Designing a minibinder for the sulfurtransferase complex subunit TusC

The target, TusC from Gammaproteobacteria: MKTLTFLARQAPFGSSSAKACLDMVLASAVFEQQVNYVFMDDGVWQLVRGHAPEGIGAKNVMAALQALELYGVEHIYALEESLTERQLTQAHLQIPVRLCSRAELSALVQSSDVVTAL

The starting binder, 79 residues long: SDSFLEDFLKNPEDARRARRNLLDIHSRYRRARRELEDVLEESDDPDERRRAKDEFDRKFARLYRRFSRVMADMERANQ

The two are predicted to dock like this:
Amino acid sequence: MKTLTFLARQAPFGSSSAKACLDMVLASAVFEQQVNYVFMDDGVWQLVRGHAPEGIGAKNVMAALQALELYGVEHIYALEESLTERQLTQAHLQIPVRLCSRAELSALVQSSDVVTAL
Amino acid sequence: SDSFLEDFLKNPEDARRARRNLLDIHSRYRRARRELEDVLEESDDPDERRRAKDEFDRKFARLYRRFSRVMADMERANQ
């Protein structure tokens, strides 16, 4: 078992990167890898109500949450700094995430076997 | 921009290839699972249900081996 960290850095509109990142997270969890799913930079907009990733309609946000839970993806983070810079708080988010500091993110990345960013 | 992240993505061609392969593996997994679920929902025949489970297990084992190669590619991309 390896630990894979996915950094979701793109806003949900304007590209398919957000959806591709979600699909890669789910695929890795299917094959029994430990996954860290980290939202940072403009990627935090994917967590906000009414901001579904491109290619996923607003109705399919609940399907994404169900898939993450079904596949056992429990380590979902948002970078605190990215939320603060955009004037967002946990109350704005529709996906339950653990807030992390920049230092905690650095430690998470350092402890991972694989890190990739989309 | 977070400069500490730049140290982990040293070979972008390997990373792009691993990404494409992982997405394909996931797509094929979902198809194989749906094929199994369709049989289990529509058939009471124990032999048909058993054959569908065995075929799914064979497909899953092949996808797992492909995934292991993708993991090696992703690890190299981080080197």
């Amino acid at each position: 078992m390896k630990t894979l960290t996915f950094l979701a850095r793109q806003a949900p509109f304007g590209s398919s990167s957000a959806k591709a990142c979600l699909d890669m997270v789910l695929a890795s969890a299917v094959f029994e890898q430990q996954v860290n799913y980290v939202f940072m930079d403009d990627g935090v907009w994917q967590l906000v109500r009414g901001h579904a990733p491109e290619g996923i309609g607003a109705k399919n946000v609940m399907a994404a949450l169900q898939a993450l839970e079904l596949y056992g993806v429990e380590h979902i983070y948002a970078l605190e700094e990215s939320l603060t810079e955009r004037q967002l708080t946990q109350a704005h988010l529709q996906i339950p995430v653990r807030l992390c500091s920049r230092a905690e993110l650095s430690a998470l990345v350092q402890s991972s076997d694989v890190v990739t960013a989309l | 921009s977070d400069s500490f992240l730049e140290d982990f993505l040293k070979n972008p061609e390997d990373a792009r290839r691993a990404r494409r392969n992982l997405l394909d593996i996931h797509s094929r997994y979902r198809r194989a699972r749906r094929e199994l679920e369709d049989v289990l929902e529509e058939s009471d025949d124990p032999d048909e249900r058993r054959r569908a489970k065995d075929e799914f297990d064979r497909k899953f084992a092949r996808l797992y081996r492909r995934f292991s190669r993708v993991m090696a590619d992703m690890e190299r991309a981080n080197q």

The binder's three helices meet a site centered on the target's helical stretch from Lys19 to Phe31. Beside it lie strand residues, including Lys2, Leu4 and Val114 to Leu118, and another helix carrying Arg102 and Val109. All structures and binding effects here are computed rather than measured, and they may be mistaken. Each variant makes one mutation in the incumbent, the best binder so far, and is compared with it.

Q: Is binding predicted to be tighter or looser after D2N?

A: Neither, really. The binder's Asp2, in a loop, forms a salt bridge with the target's Arg102 but also sits near its negative Asp41. Neutral asparagine hydrogen-bonds to Arg102 instead, so losing the repulsion may offset the weaker attraction. The starting design remains the incumbent.

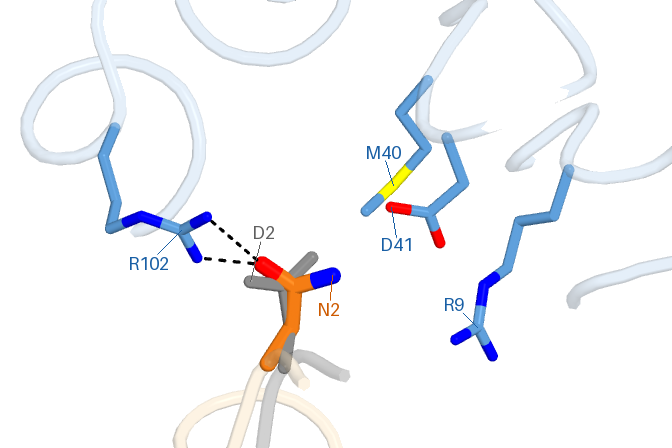
D2N near the target's Asp41 and Arg102, with the old side chain in gray, the new one in orange and target residues in blue. Only one of the repeated predictions is pictured each time, with dashes for its possible hydrogen bonds; only those that persist from model to model count as bonds in the text.

Q: Is predicted binding lower or higher after E75K?

A: Much lower. Glu75, in the binder's third helix, forms a salt bridge with the target's Lys2. Lysine puts two positive charges together, which probably unsettles this region. The binder's Met74 gains contact with the target's Thr116, but its Met71 loses Lys2, Met74 loses Leu4, and Tyr64 loses a hydrogen bond to the Phe31 backbone. Glu75 stays.

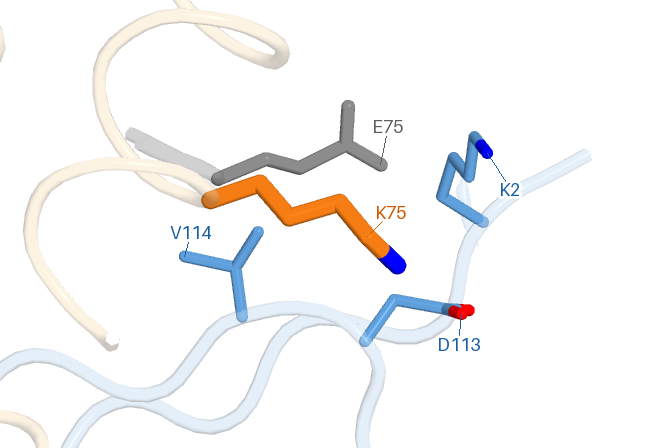
E75K with the target's Lys2, Asp113 and Val114.

Q: What is the likely effect of H26F?

A: A predicted gain in binding. His26, in the binder's second helix, lies against the target's Leu26 and Ala27 and hydrogen-bonds to the backbone of its Asp23. Phenylalanine gives up that bond but rests against all three residues. A nonpolar ring seems to suit this patch better, even though the binder's Arg30 and Glu75 now sit near like charges, the target's Lys19 and Asp113. This variant becomes the incumbent.

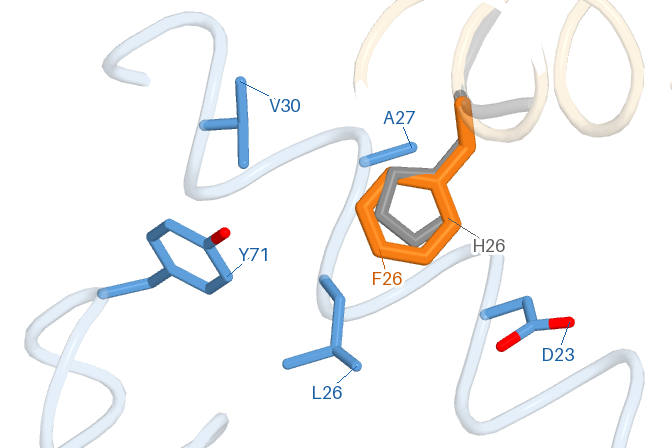
H26F with the target's Asp23, Leu26 and Ala27.

Q: Is the F8M variant predicted to bind worse than the incumbent?

A: No, they are comparable. Phe8, in the binder's first helix, lies along the target's Val115, Thr116 and Ala117. Flexible methionine keeps only Val115, while the binder's Arg30 gains a salt bridge with the target's Asp23. The ring's wider reach appears dispensable, but the mutation is not kept.

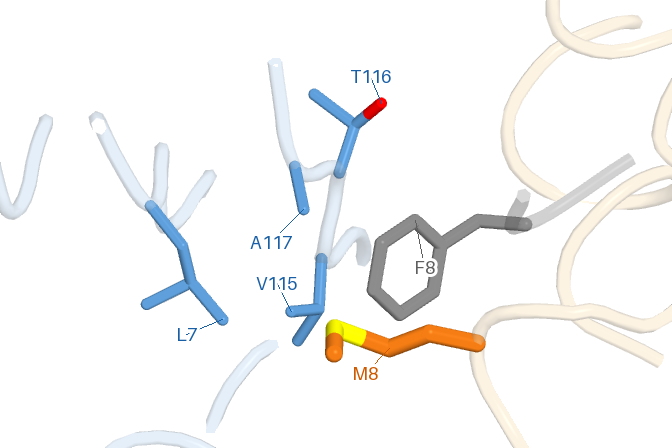
F8M with the target's Val115, Thr116 and Ala117.

Q: Does F8L improve predicted recognition of the target?

A: No, it is essentially unaffected. Leucine also touches only the target's Val115, and the binder's Phe60 picks up contact with the target's Val30. A smaller hydrophobic side chain is apparently enough at position 8. The incumbent stands.

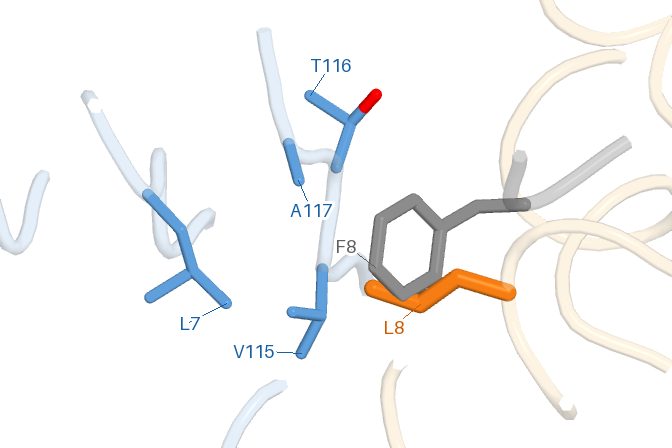
L8 in the F8L variant, with the target's Val115, Thr116 and Ala117.

Q: Should we expect tighter or looser binding after L23F?

A: Much looser. Leu23, in the binder's second helix, fits against the target's Ala20, Asp23 and Met24, whereas phenylalanine reaches only Asp23. The binder's Leu22 also loses the target's Ala27, and its Tyr64 loses hydrogen bonds to Glu32 and the Phe31 backbone. The rigid ring probably cannot settle where leucine does, so Leu23 stays.

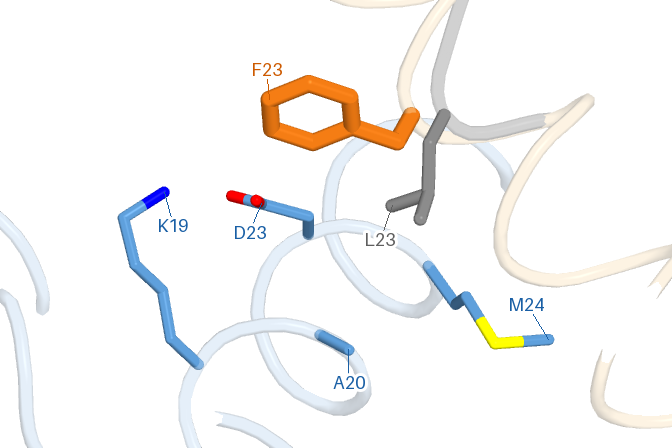
L23F with the target's Ala20, Asp23 and Met24.

Q: Is computed binding lower or higher after M74F?

A: Higher. Met74, in the binder's third helix, touches the target's Val114, and phenylalanine extends that contact to Thr116. The broad ring plausibly covers this strand more fully. The binder's Leu5 also gains the target's Val109, and its Glu75 is no longer close to the negative Asp113. The new incumbent carries H26F and M74F.

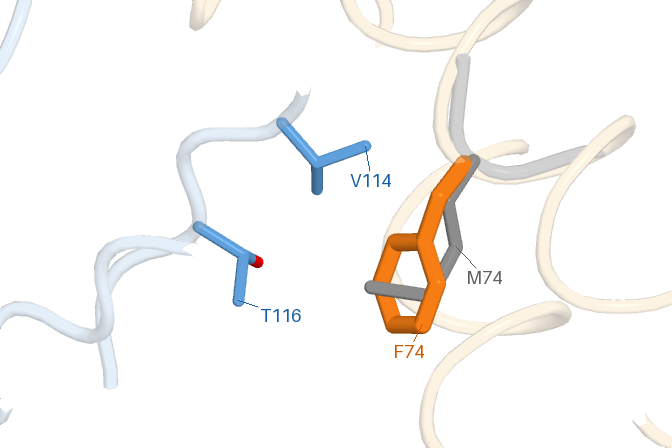
M74F with the target's Val114 and Thr116.

Q: What is E48V likely to do?

A: It is predicted to make no real difference. Position 48 is in the binder's third helix, and neither glutamate nor valine makes lasting contact with the target. That probably explains why trading a charge for a nonpolar group matters so little. Glu48 stays.

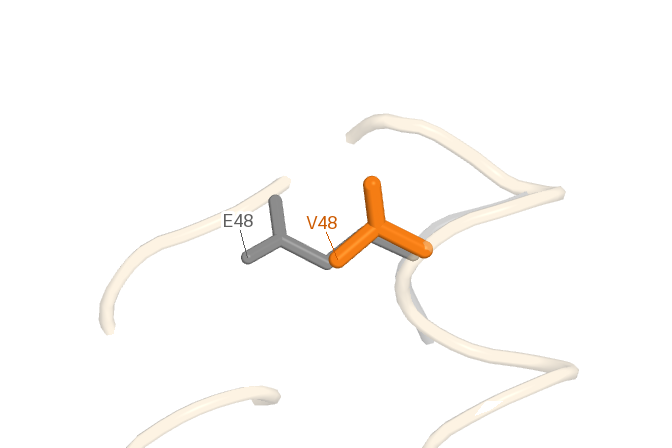
E48V, with no target residue close enough to be drawn.

Q: Is the L22I variant a worse binder than the incumbent in the prediction?

A: Yes, far worse. Leu22, in the binder's second helix, contacts the target's Met24 and Ala27, and isoleucine keeps only Met24. Contacts shift elsewhere too: the binder's third helix gains the target's Met24, Glu32 and Val114 but loses a contact with Lys2, while its Phe4 and Leu5 lose Ser106 and Val109. Isoleucine branches closer to the backbone, and that shape may alter how the binder sits. Leu22 is retained.

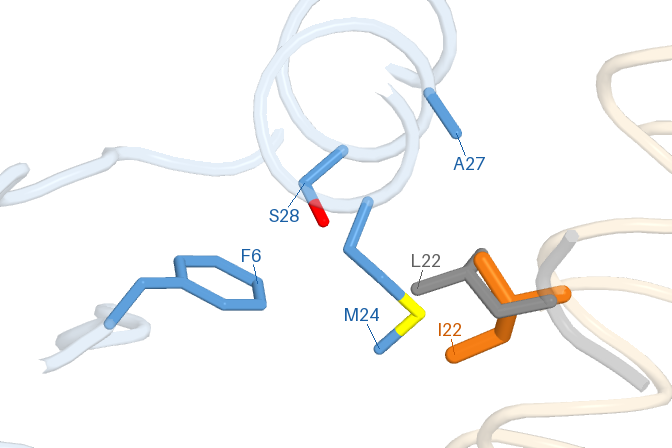
L22I with the target's Phe6, Met24, Ala27 and Ser28.

Q: Does F8W give better modelled recognition of the target?

A: No, it is about the same. In the present incumbent, the binder's Phe8 rests against the target's Val109 and Val115. Tryptophan keeps both and adds Val114, so there seems to be room for a larger ring but little reward for it. The incumbent is unchanged.

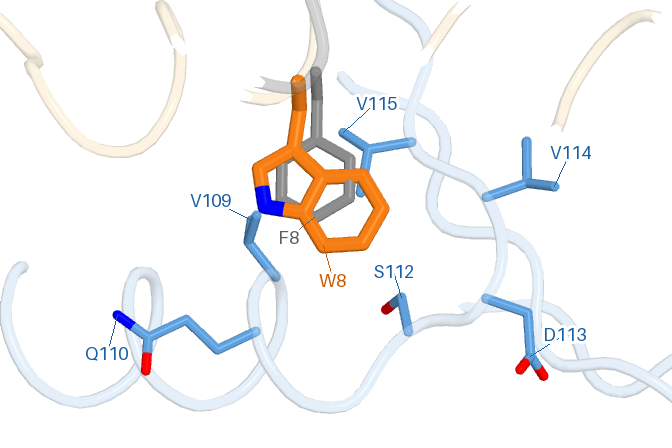
F8W with the target's Val109, Val114 and Val115.

Q: Is modelled binding tighter or looser with F8Y?

A: Neither. Tyrosine touches the target's Val109 and Val115 just as phenylalanine does, and its hydroxyl finds no new partner there. Together with methionine, leucine and tryptophan, it suggests that the binder's position 8 accepts a range of sizeable, mostly nonpolar side chains. Phe8 stays.

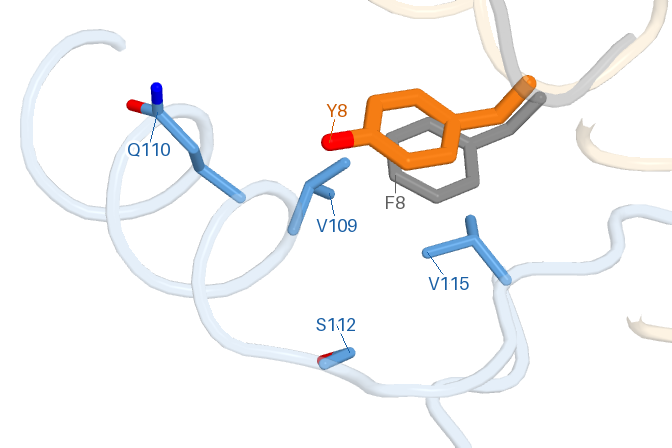
F8Y with the target's Val109 and Val115.

Q: Is binding expected to be lower or higher after Y29I?

A: Far lower. Tyr29, in the binder's second helix, lies against the target's Val30 and Tyr71. The variant cannot be placed reliably on the target, so its contacts offer no explanation. One possibility is that the shorter isoleucine cannot span the surface the ring covers. Tyr29 stays.

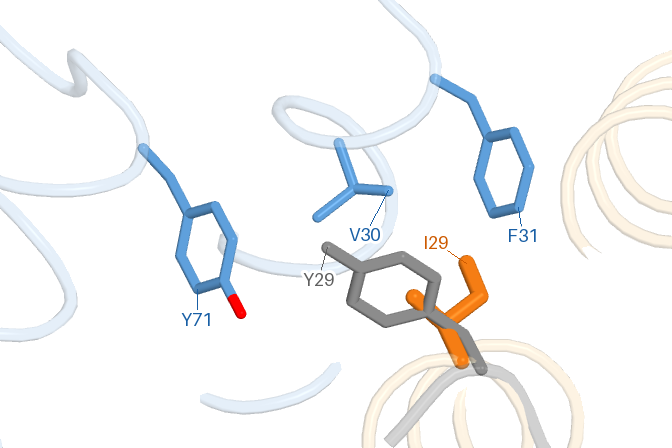
Y29I laid onto the earlier design's pose, with the target's Val30, Phe31 and Tyr71.

Q: What effect is L5V likely to have?

A: Predicted binding hardly changes. Leu5, in the binder's first helix, contacts the target's Leu7 and Val109, while the shorter valine only grazes Arg9 and Met40. Leucine's contacts here therefore seem to contribute little. The mutation is not carried forward.

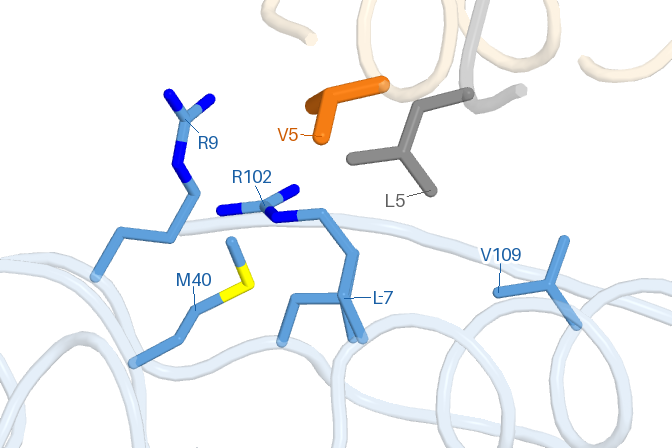
L5V with the target's Leu7, Arg9, Met40 and Val109.

Q: Is the L23W variant expected to bind worse than the incumbent?

A: Yes, much worse. Where the binder's Leu23 nestles against the target's Ala20, Asp23 and Met24, tryptophan merely brushes Asp23. The larger side chain makes less contact, probably because it is too bulky to lie against this stretch of helix. Leu23 remains.

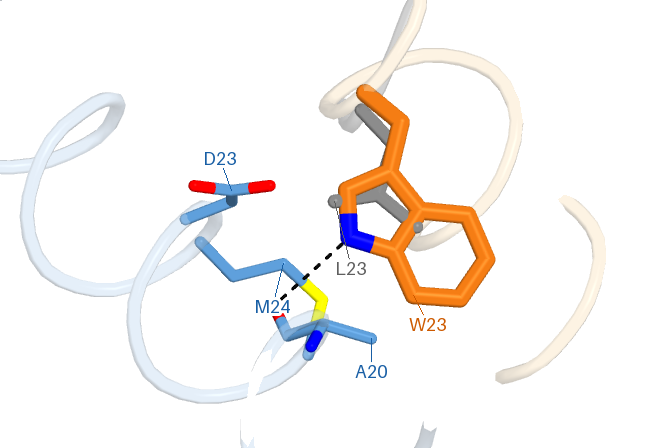
L23W with the target's Ala20, Asp23 and Met24.

Q: Is L23Y predicted to improve recognition of the target?

A: No, recognition worsens, though less sharply than with phenylalanine or tryptophan. Tyrosine contacts the target's Asp23 but gives up Ala20 and Met24. All three rings lose those nonpolar partners, which points to a poor shape match, although the contacts do not explain why tyrosine costs less. The incumbent holds.

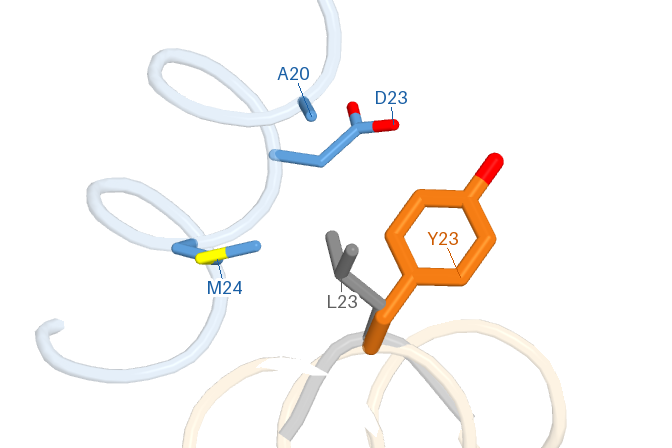
L23Y with the target's Ala20, Asp23 and Met24.

Q: Does F26N make predicted binding tighter or looser?

A: Much looser. The binder's Phe26 covers the target's Asp23, Leu26 and Ala27, but small, polar asparagine reaches only Ala27. Farther off, the binder's Asp2 loses its salt bridge with Arg102, and its Phe4 loses the target's Val109. Taken with histidine, this suggests that broad nonpolar coverage is what counts here. Phe26 is kept.

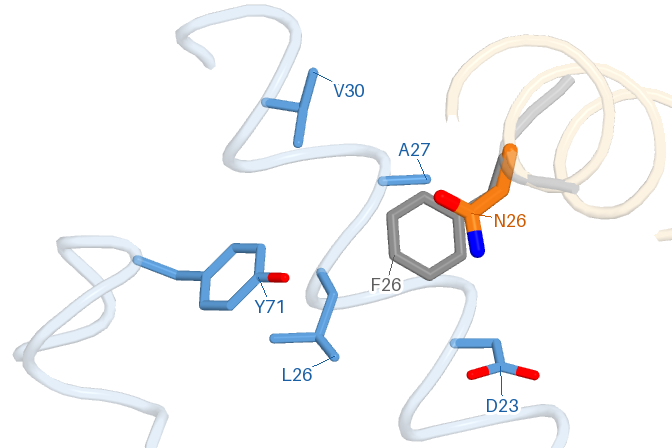
F26N with the target's Asp23, Leu26 and Ala27.

Q: Does the model put binding lower or higher after L22F?

A: Much lower. Phenylalanine keeps leucine's contact with the target's Met24, but trades Ala27 for Leu4. The binder's third helix gains contacts with the target's Lys2, Met24 and Glu32, while its Asp2, Phe4 and Leu5 lose Arg102, Ser106 and Val109. The resemblance to L22I suggests that this spot needs leucine's particular shape, and that being hydrophobic is not enough. Leu22 stays.

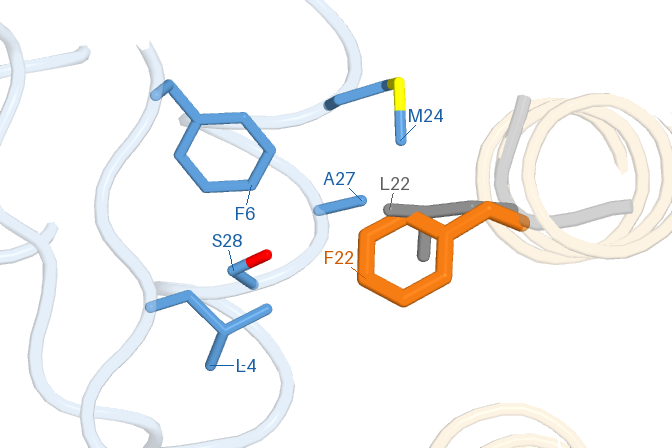
L22F with the target's Leu4, Met24 and Ala27.

Q: What is the likely result of F67Q?

A: A large predicted loss in binding. Phe67, in the binder's third helix, sits against the target's Ser28, Phe31 and Gln33. With glutamine, the modelled complex is too uncertain for its contacts to be read. A flexible, polar side chain is plausibly a poor substitute for a ring beside the target's aromatic Phe31. Phe67 is retained.

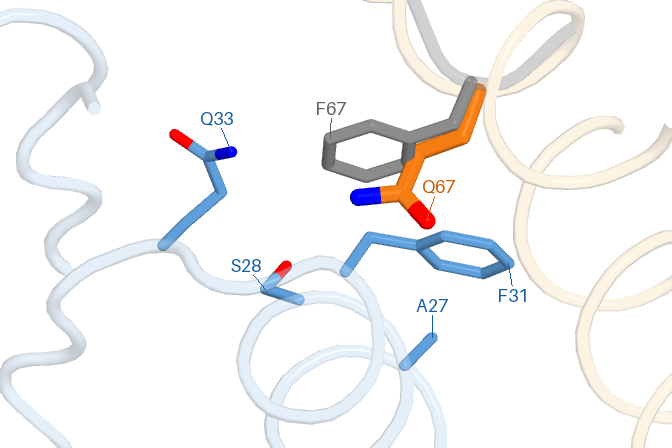
F67Q laid onto the earlier design's pose, with the target's Ser28, Phe31 and Gln33.

Q: Is the R19Y variant computed to bind worse than the incumbent?

A: Yes, far worse. Arg19, in the binder's second helix, lies against the target's Met24 and Leu118 and hydrogen-bonds to Thr116. Tyrosine keeps Met24 and adds Ala20, but loses Leu118 and the hydrogen bond. The binder's Phe4, Leu5 and Leu23 also lose the target's Ser106, Val109 and Ala20, respectively. A stiff ring probably cannot match arginine's long reach and polar tip. Arg19 stays.

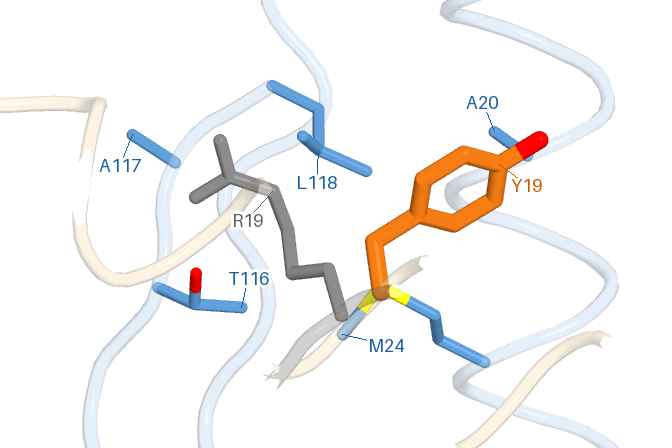
R19Y with the target's Ala20, Met24, Thr116 and Leu118.

The best design overall carries H26F and M74F. It has a confidently modelled interface and is predicted to bind far better than the starting design.

Its sequence is: SDSFLEDFLKNPEDARRARRNLLDIFSRYRRARRELEDVLEESDDPDERRRAKDEFDRKFARLYRRFSRVMADFERANQ

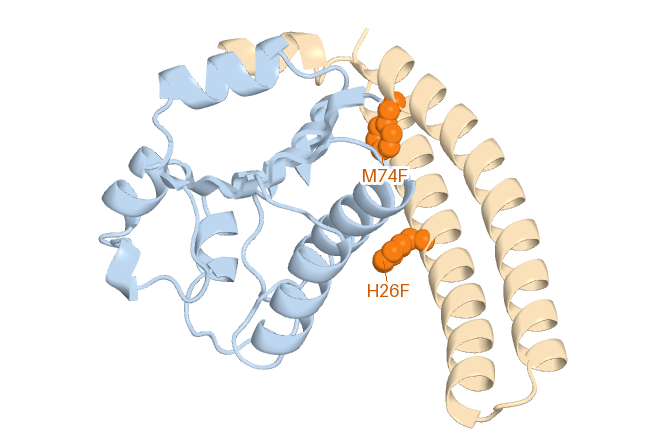
The final complex, with the target in pale blue, the binder in pale orange and the side chains that differ from the start as orange spheres.

The predictions favor a binder whose second and third helices carry the interface with closely fitted side chains. In the second helix, they favor leucine at positions 22 and 23 against the target's Met24 and its neighbors, phenylalanine at 26 over Leu26 and Ala27, and tyrosine at 29 against Val30 and Tyr71. Arginine at 19 supplies both nonpolar contact and a hydrogen bond to the target's Thr116.

In the third helix, they favor phenylalanine at 67 beside the target's Phe31, phenylalanine at 74 across Val114 and Thr116, and a negative charge at 75 facing Lys2. The binder's Ile25, Phe60, Leu63 and Tyr64 also surround Phe31, but their importance is untested. Positions 2, 5, 8 and 48 tolerate the mutations tried, with no predicted gain.

The changes to avoid, by these predictions, are rings at binder positions 22 and 23, isoleucine at 22 or 29, tyrosine at 19, polar amides at 26 or 67, and a positive charge at 75.